Substitutions in a minibinder against an Ead/Ea22-like family protein

The target was an Ead/Ea22-like family protein from Enterobacterales.

Target sequence, possibly a single domain of the protein: MTNYAKLGEYTALKQQAMDAAGKRFAILHNLAAELHRLREQYETPIDLSHVNRELACVEEADNEMRAAVKQANEAAPLCGQPKITLNWLMKDYAGLKWR

Starting minibinder sequence: SNYRKLRITRDKGETAVIFVNERFIDAVRKVANKDIPLLDGKVAAEATVGDYSIRVYAKDGILTIEFYDAKTGVRYPWPVAPIPDGQKVRITIE

Here is the predicted structure of the unmutated complex.
């Protein structure tokens, strides 16, 4: 018999992990572009306030991703679902694909 | 965090997801919720609101959504997914 309450929990936590992984990737992607641009901007003093805010945001997204994965994996055996790995999240998000 | 989720949908209901800094959302609204036909070698949709721009195009068979911040001069090309020439997409903000 399927535990539908746990399946609901698992499904929501998996989505949270995927969304947090997506935010984590996006912030790092944007930081790379910004830091690349800064290498050439000698005429303007470096203003790290934006970079520091982005670093805090990526740390928050990383923590959220890890917590959601952990909680999803606690629910997974209770509803017959597979555990999620961080490698799967990396490959899923980094892949250029339609779903 | 000030990131928003964009869902890109193509024929047959397939979707892809990207996340974008909130500062670009007004520009995204200008191209969202309408069909965007992709023609190889052409910018399929673009908009600017203030210093913030979006451009939607296909490059080397890859759907790309590019954001531009005119104040800093930084471009953020976001490769999304492979797309055959002549397909159309729709962007929604979630």
């Amino acid at each position: 018999m399927t535990n539908y309450a746990k399946l609901g929990e698992y499904t929501a936590l998996k989505q949270q992990a995927m969304d947090a992984a997506g935010k984590r990737f996006a912030i790092l992607h944007n930081l790379a572009a910004e830091l690349h641009r800064l290498r050439e901007q000698y005429e303007t003093p470096i203003d790290l306030s934006h970079v520091n805010r982005e670093l805090a945001c990526v740390e928050e997204a990383d923590n959220e991703m890890r917590a959601a994965v952990k909680q999803a994996n606690e629910a997974a055996p209770l509803c017959g679902q597979p555990k999620i790995t961080l490698n799967w999240l990396m490959k899923d998000y980094a892949g250029l694909k339609w779903r | 965090s000030n990131y928003r989720k964009l869902r890109i949908t193509r024929d047959k209901g397939e979707t892809a997801v990207i996340f974008v800094n909130e500062r670009f959302i007004d520009a995204v609204r200008k191209v969202a919720n309408k069909d965007i036909p992709l023609l190889d070698g052409k910018v399929a949709a673009e908009a600017t609101v203030g210093d913030y721009s979006i451009r939607v195009y296909a490059k080397d068979g890859i759907l790309t959504i590019e954001f531009y911040d005119a104040k800093t001069g930084v471009r953020y090309p976001w490769p999304v997914a492979p797309i055959p020439d002549g397909q159309k997409v729709r962007i929604t903000i979630e």

All structures and changes in binding described here were predicted by computation, and none was observed in an experiment.

The first design carried G73R, in strand 7 of the binder, and ranked about level with the starting sequence. The glycine had only grazed the target's R37. Arginine formed a backbone hydrogen bond to that residue but also brought a second positive charge close to it, so the two effects may have cancelled. The substitution was not kept.

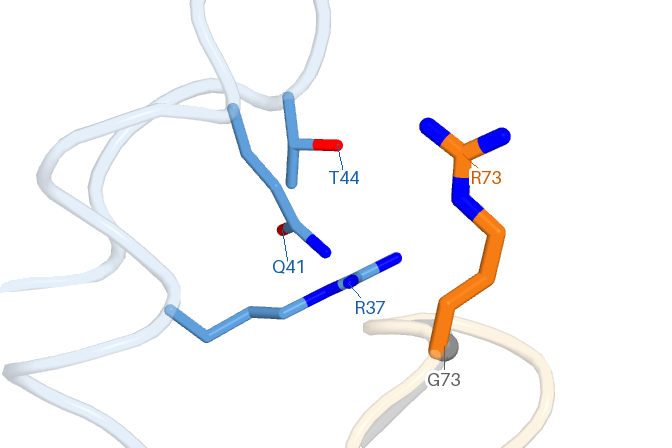
Binder substitution G73R near target R37, Q41 and T44, with the old side chain in gray, the new one in orange and target residues in blue. The close-ups each come from a single predicted structure, whose polar contacts are dashed; the text counts only contacts that most of the models share.

The pair T15S, in strand 2, and G73K was predicted to be harmless but brought no gain. Binder position 15 was hydrogen-bonded to the target's R99 through the main chains of both residues, an arrangement that serine preserved. Lysine at position 73 made only the marginal contact with target R37 that glycine had made. Neither substitution was carried forward.

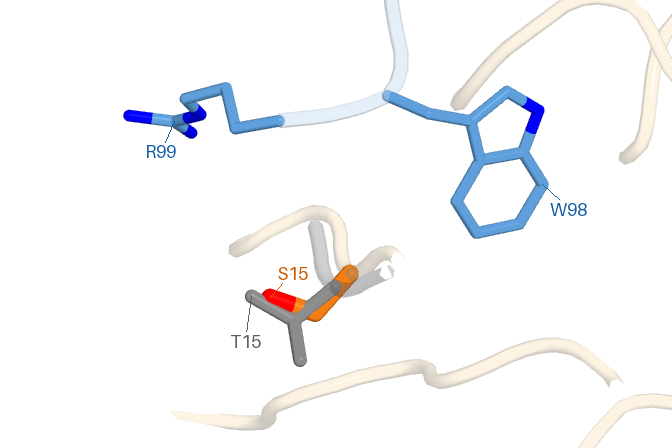
Binder substitution T15S beside target W98 and R99.

Combining Y3L and I8N, both in strand 1, gave a design that ranked far worse than the start. The binder's Y3 had rested against target K23, A26 and I27 and formed hydrogen bonds to N30 and E54, while its I8 had lain against target W98. The variant could not be placed reliably on the target, so its contacts were unknown. Leucine lacks the tyrosine hydroxyl, and asparagine is a polar replacement for a hydrophobic side chain; either or both could have caused the decline.

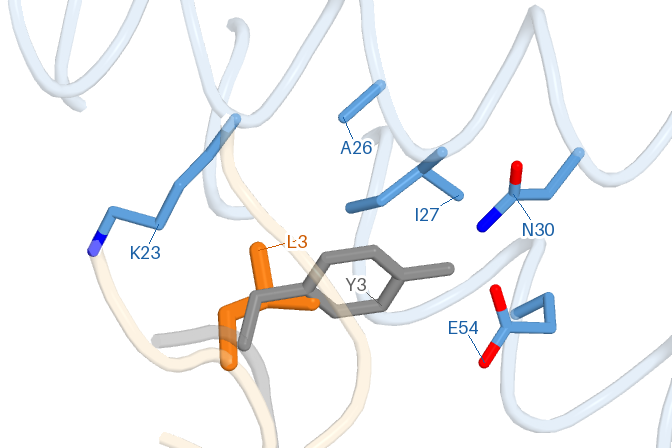
Binder substitution Y3L, overlaid on the earlier design's pose, with target K23, A26, I27, N30 and E54.

E14A, in strand 2, left the ranking essentially unchanged and was not retained. Alanine touched the target's W98 as glutamate had, suggesting that this contact needed neither the negative charge nor the longer side chain. The binder's P79 also came to rest on target L96, without evident benefit.

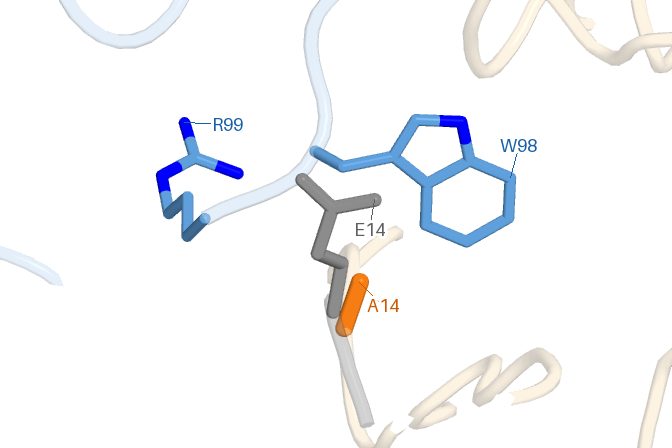
Position 14 of the binder, showing E14A with target W98 and R99.

Y76K, in strand 7, was predicted to diminish binding. The tyrosine had covered N30, A33 and E34 on a target helix and was hydrogen-bonded to E34. Lysine still reached N30 and A33 but lost both interactions with E34, despite its complementary charge. The salt bridge from binder R23 to target E34 also disappeared, as did the contacts of binder V74 with target A33 and binder F19 with target Y93. New contacts with target R37 and L96 did not compensate. A broad ring with a hydroxyl appeared to suit this surface better than a flexible cation.

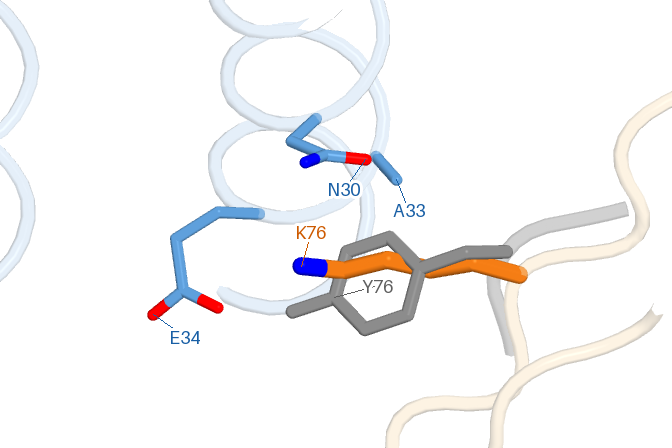
Binder substitution Y76K facing target N30, A33 and E34.

A design with Y3N alone scored below the starting sequence. The short asparagine only brushed target K23 and I27, giving up the contact with A26 and the hydrogen bonds to N30 and E54. The binder's R23 again lost its salt bridge to target E34. Hydrogen-bonding capacity alone therefore seemed insufficient at position 3, where the tyrosine ring probably supplied both reach and packing surface.

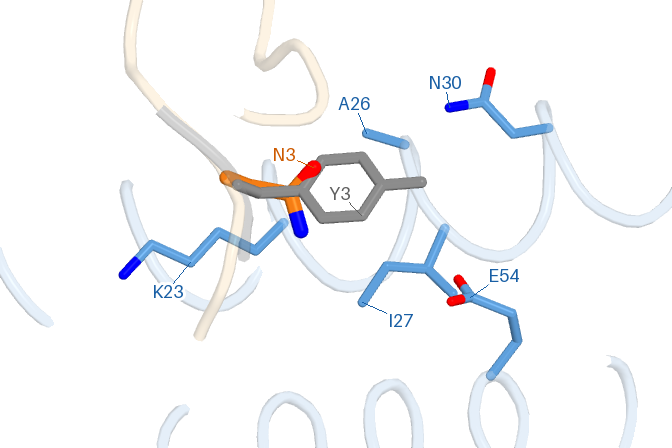
Binder substitution Y3N among target K23, A26, I27, N30 and E54.

R10Q in strand 1 and F19D in strand 2 were together predicted to be very harmful. The binder's F19 had sat against target D19, G22, K23 and Y93, of which aspartate retained only G22. Glutamine at position 10 did not hold the arginine's contact with target W98. The binder shifted, so that its I8 and E14 left W98, its P79 moved onto that residue, and its Y3 lost the hydrogen bond to target N30. Placing a carboxylate near the target's own D19 was a plausible cause, although the design did not separate the substitutions.

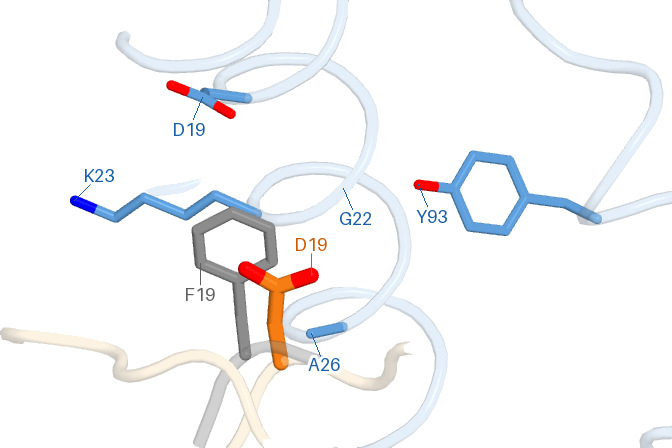
Binder substitution F19D with target D19, G22, K23, A26 and Y93.

With F19L as its only substitution, the next design ranked worse than the start. Leucine stayed in contact with target G22 and Y93 but no longer reached D19 or K23, and an added contact between binder P79 and target L96 did not make up the difference. Glycine leaves a shallow hollow on a helix, and the flat phenylalanine ring probably spanned the area around G22 more fully than a smaller, branched side chain could.

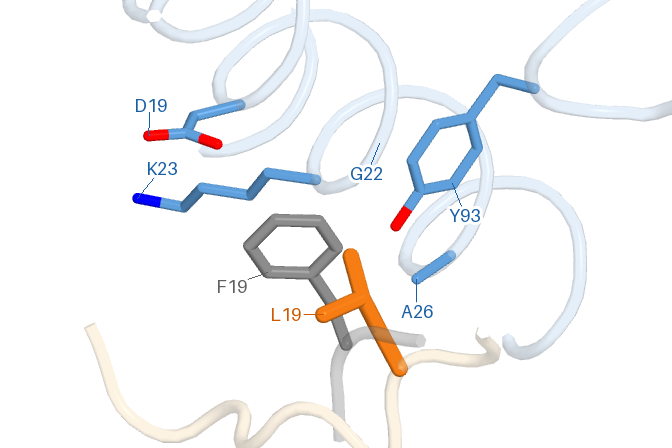
Binder substitution F19L opposite target D19, G22, K23, A26 and Y93.

When R10K accompanied F19L, the design scored far below the starting sequence. Lysine maintained the contact with target W98, but leucine now touched only target G22, and the salt bridge between binder R23 and target E34 was absent. The decline was larger than with F19L alone, which suggested that the change at position 10 mattered in an interface already short of packing.

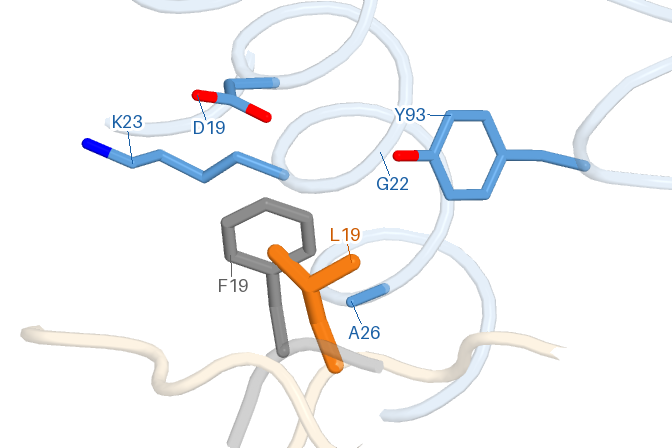
F19L in the binder that also carried R10K, with target D19, G22, K23, A26 and Y93.

S1I at the amino terminus, combined with K5Y in strand 1, was predicted to diminish binding sharply. The serine had been only in glancing contact with target E60, whereas the lysine had lain against target D19 and formed a salt bridge with it. No dependable model of the variant complex emerged. Loss of the charge pair seemed the likelier explanation, but a contribution from S1I could not be excluded.

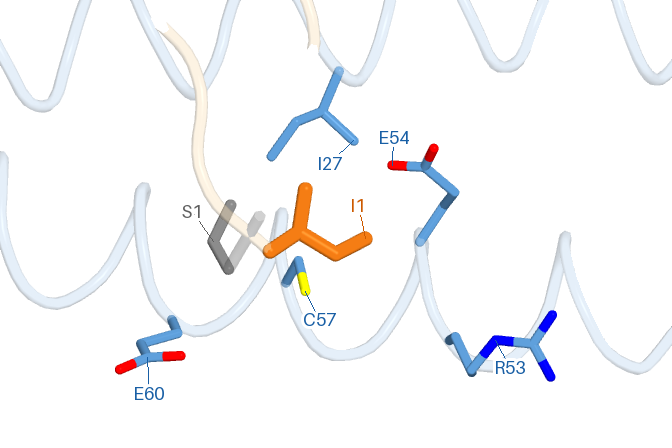
Binder substitution S1I near target I27, R53, E54, C57 and E60.

The design containing K5Q and, in helix 1, R23N ranked worse than the start. Each substitution replaced a positive side chain with a neutral amide and removed a salt bridge. Glutamine at position 5 scarcely reached target D19, and asparagine at position 23 had no stable contact with target E34 or any other target residue. A new hydrogen bond from binder S1 to target E54 and contact between binder P79 and target L96 did not offset these losses, whose separate costs remained unknown.

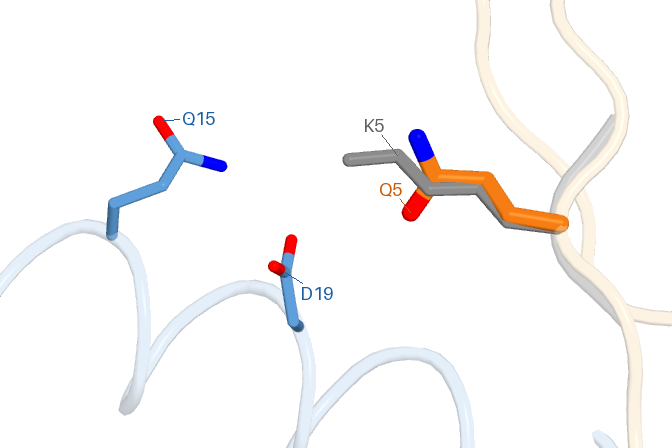
Binder substitution K5Q beside target Q15 and D19.

On its own, R10K was predicted to be harmless, and it was not adopted. Lysine lay against target W98 as arginine had, and binder P79 gained a contact with target L96. The large decline with R10K and F19L together thus appeared to belong to the combination, since neither substitution produced it alone.

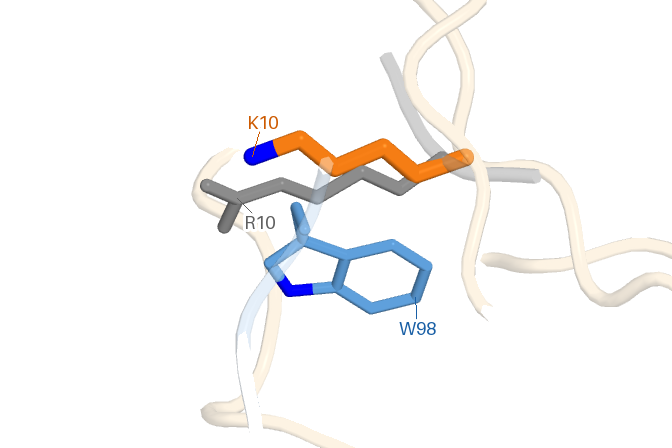
Binder substitution R10K next to target W98.

A81Y, in strand 7, scored about the same as the start and was also set aside. Alanine had fitted against target K97 and W98, while the much larger tyrosine only skimmed L96 and W98. Target L96 exchanged its contact with binder P82 for one with binder W78, and binder F19 parted from target Y93. The added bulk seemed to rearrange this region without improving it.

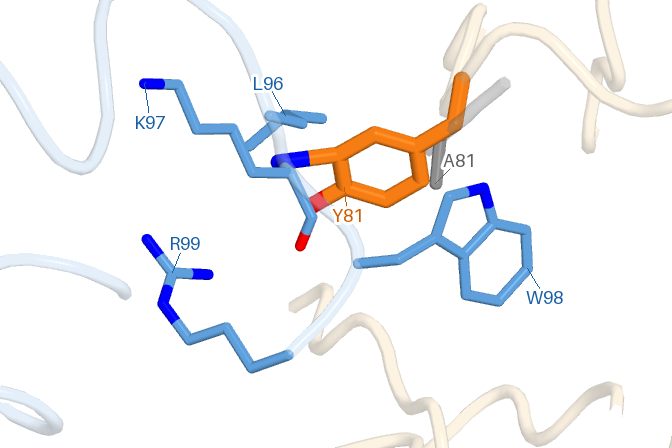
Binder substitution A81Y along target L96, K97, W98 and R99.

Pairing F19N with A81M produced a design that ranked far worse than the start. Its position on the target was too uncertain to show what became of the original contacts, those of F19 around target G22 and those of A81 with target K97 and W98. Because position 81 had tolerated tyrosine, and even leucine had been harmful at position 19, loss of the phenylalanine ring was the more probable cause. Neither substitution was tested alone.

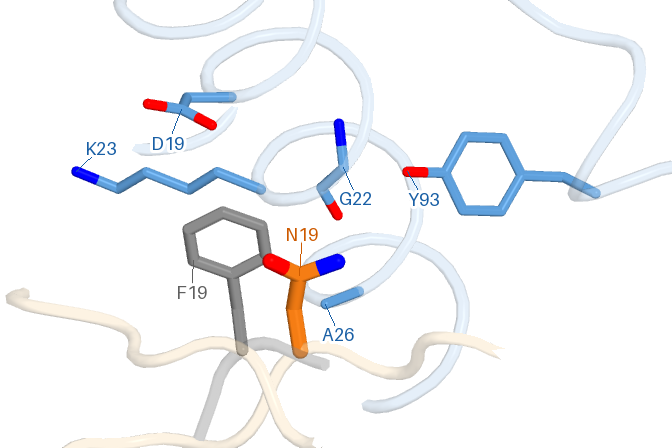
Binder substitution F19N shown with target D19, G22, K23, A26 and Y93.

K5N together with P82S, in strand 7, was predicted to be strongly harmful. In the starting design, K5 had paired with target D19, and P82 had touched target L96 while its backbone was hydrogen-bonded to W98. This variant also lacked a trustworthy placement. Asparagine cannot form the salt bridge, and serine may have loosened a backbone that proline had held in shape, so either could have contributed. The starting sequence remained the best design so far.

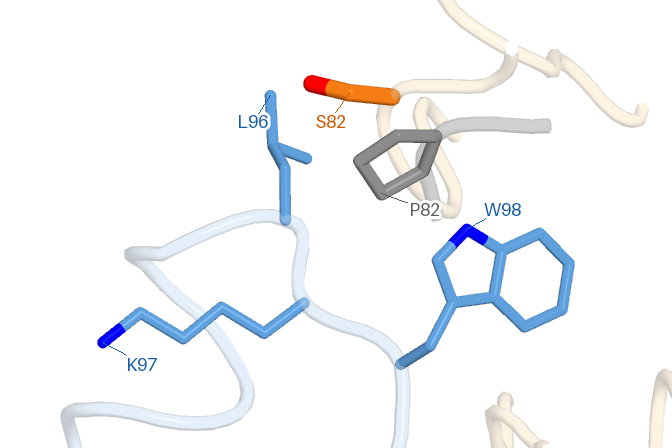
Binder substitution P82S near target L96, K97 and W98.

N21M, in strand 2, was predicted to boost binding. The asparagine had made only faint contact with target E54, whereas methionine settled against target N30, a residue also contacted by the binder's Y3 and Y76. The longer, nonpolar side chain probably filled space that had been left open against this helix. The improvement came despite loss of the salt bridge between binder R23 and target E34, which suggested that this pair was dispensable. The N21M variant became the best design so far.

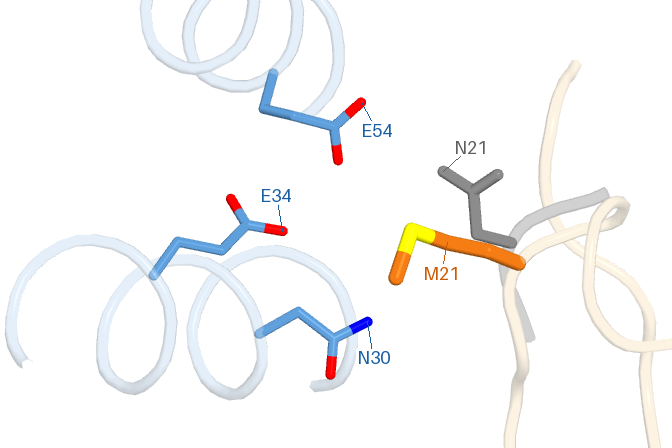
Binder substitution N21M with target N30, E34 and E54.

Adding K34L, in a loop, and P77I, in strand 7, gave a design that scored above the N21M variant. The contacts did not explain the gain. Binder position 34 had no persistent contact with the target before or after, and isoleucine at position 77 kept the backbone hydrogen bond that proline had made to target H29. An effect on the binder's own conformation was possible, since isoleucine generally suits a strand better than proline does, but neither substitution could be credited separately. Both were carried forward with N21M.

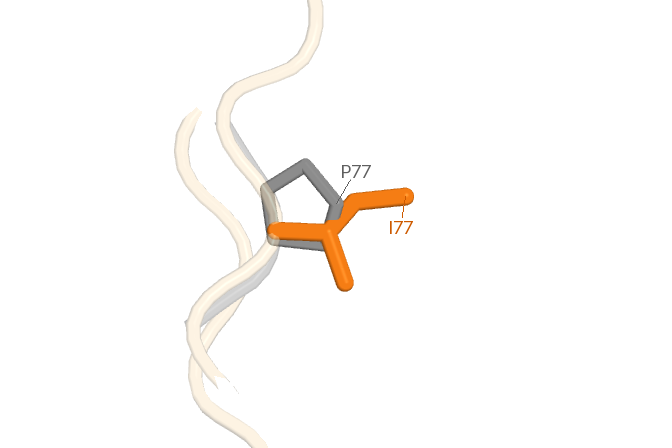
Binder substitution P77I, with no target residue close enough to be drawn.

On this background, R10N ranked on a par with the best design so far and was not kept. Asparagine remained against target W98 despite being shorter than arginine and uncharged, so a positive charge did not appear necessary for that contact.

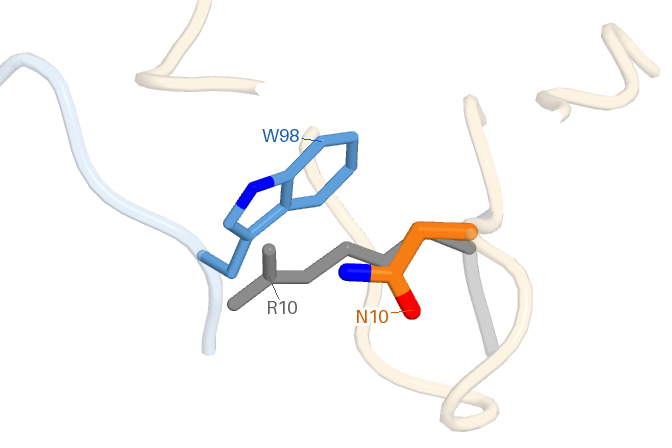
Binder substitution R10N beside target W98.

R10L made no appreciable difference to predicted binding relative to the best design so far. Leucine likewise preserved the contact with target W98, but its greater hydrophobicity brought no evident advantage, and arginine was retained.

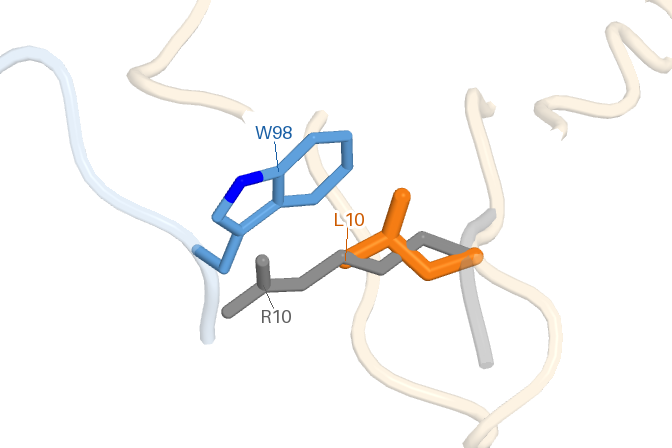
Position 10 of the binder, showing R10L with target W98.

The best design overall carried N21M, K34L and P77I. It ranked far better than the starting sequence, and its interface was predicted with confidence.

Final minibinder sequence: SNYRKLRITRDKGETAVIFVMERFIDAVRKVANLDIPLLDGKVAAEATVGDYSIRVYAKDGILTIEFYDAKTGVRYIWPVAPIPDGQKVRITIE

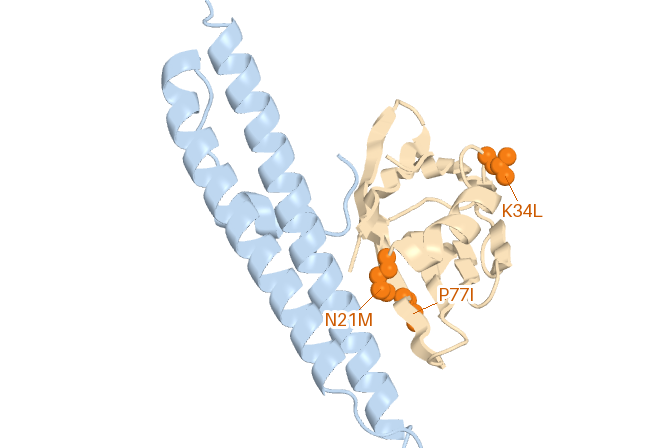
The whole final complex, with the target in pale blue, the binder in pale orange and side chains that differ from the start as orange spheres.

Taken together, the predictions favored a binder that covered the target's helical face from D19 to R37 with aromatic and other nonpolar side chains. Single substitutions supported tyrosine at binder position 3, lying over target K23, A26 and I27 and hydrogen-bonded to N30; phenylalanine at position 19, over target G22; tyrosine at position 76, hydrogen-bonded to target E34; and methionine at position 21, against target N30. The binder's V74 and W78 extended this surface but were never varied. Lysine at position 5, opposite target D19, also appeared to be preferred, although it was only ever replaced alongside another residue. Leucine at position 34 and isoleucine at position 77 were favored as a pair.

A second patch centered on the target's W98, which was surrounded by binder I8, R10, E14, A16, L63, A81 and I83, with backbone hydrogen bonds from binder P82 to W98 and from binder T15 to target R99. Positions 10, 14 and 81 accepted the single substitutions tried without improving, while I8 and P82 were changed only in pairs that ranked far worse. The predictions argued against smaller or non-aromatic side chains at binder positions 3, 19 and 76 and, less directly, against removing the positive charge at position 5. They also cautioned against assuming that a substitution predicted to be harmless alone would remain so once the aromatic packing had been reduced.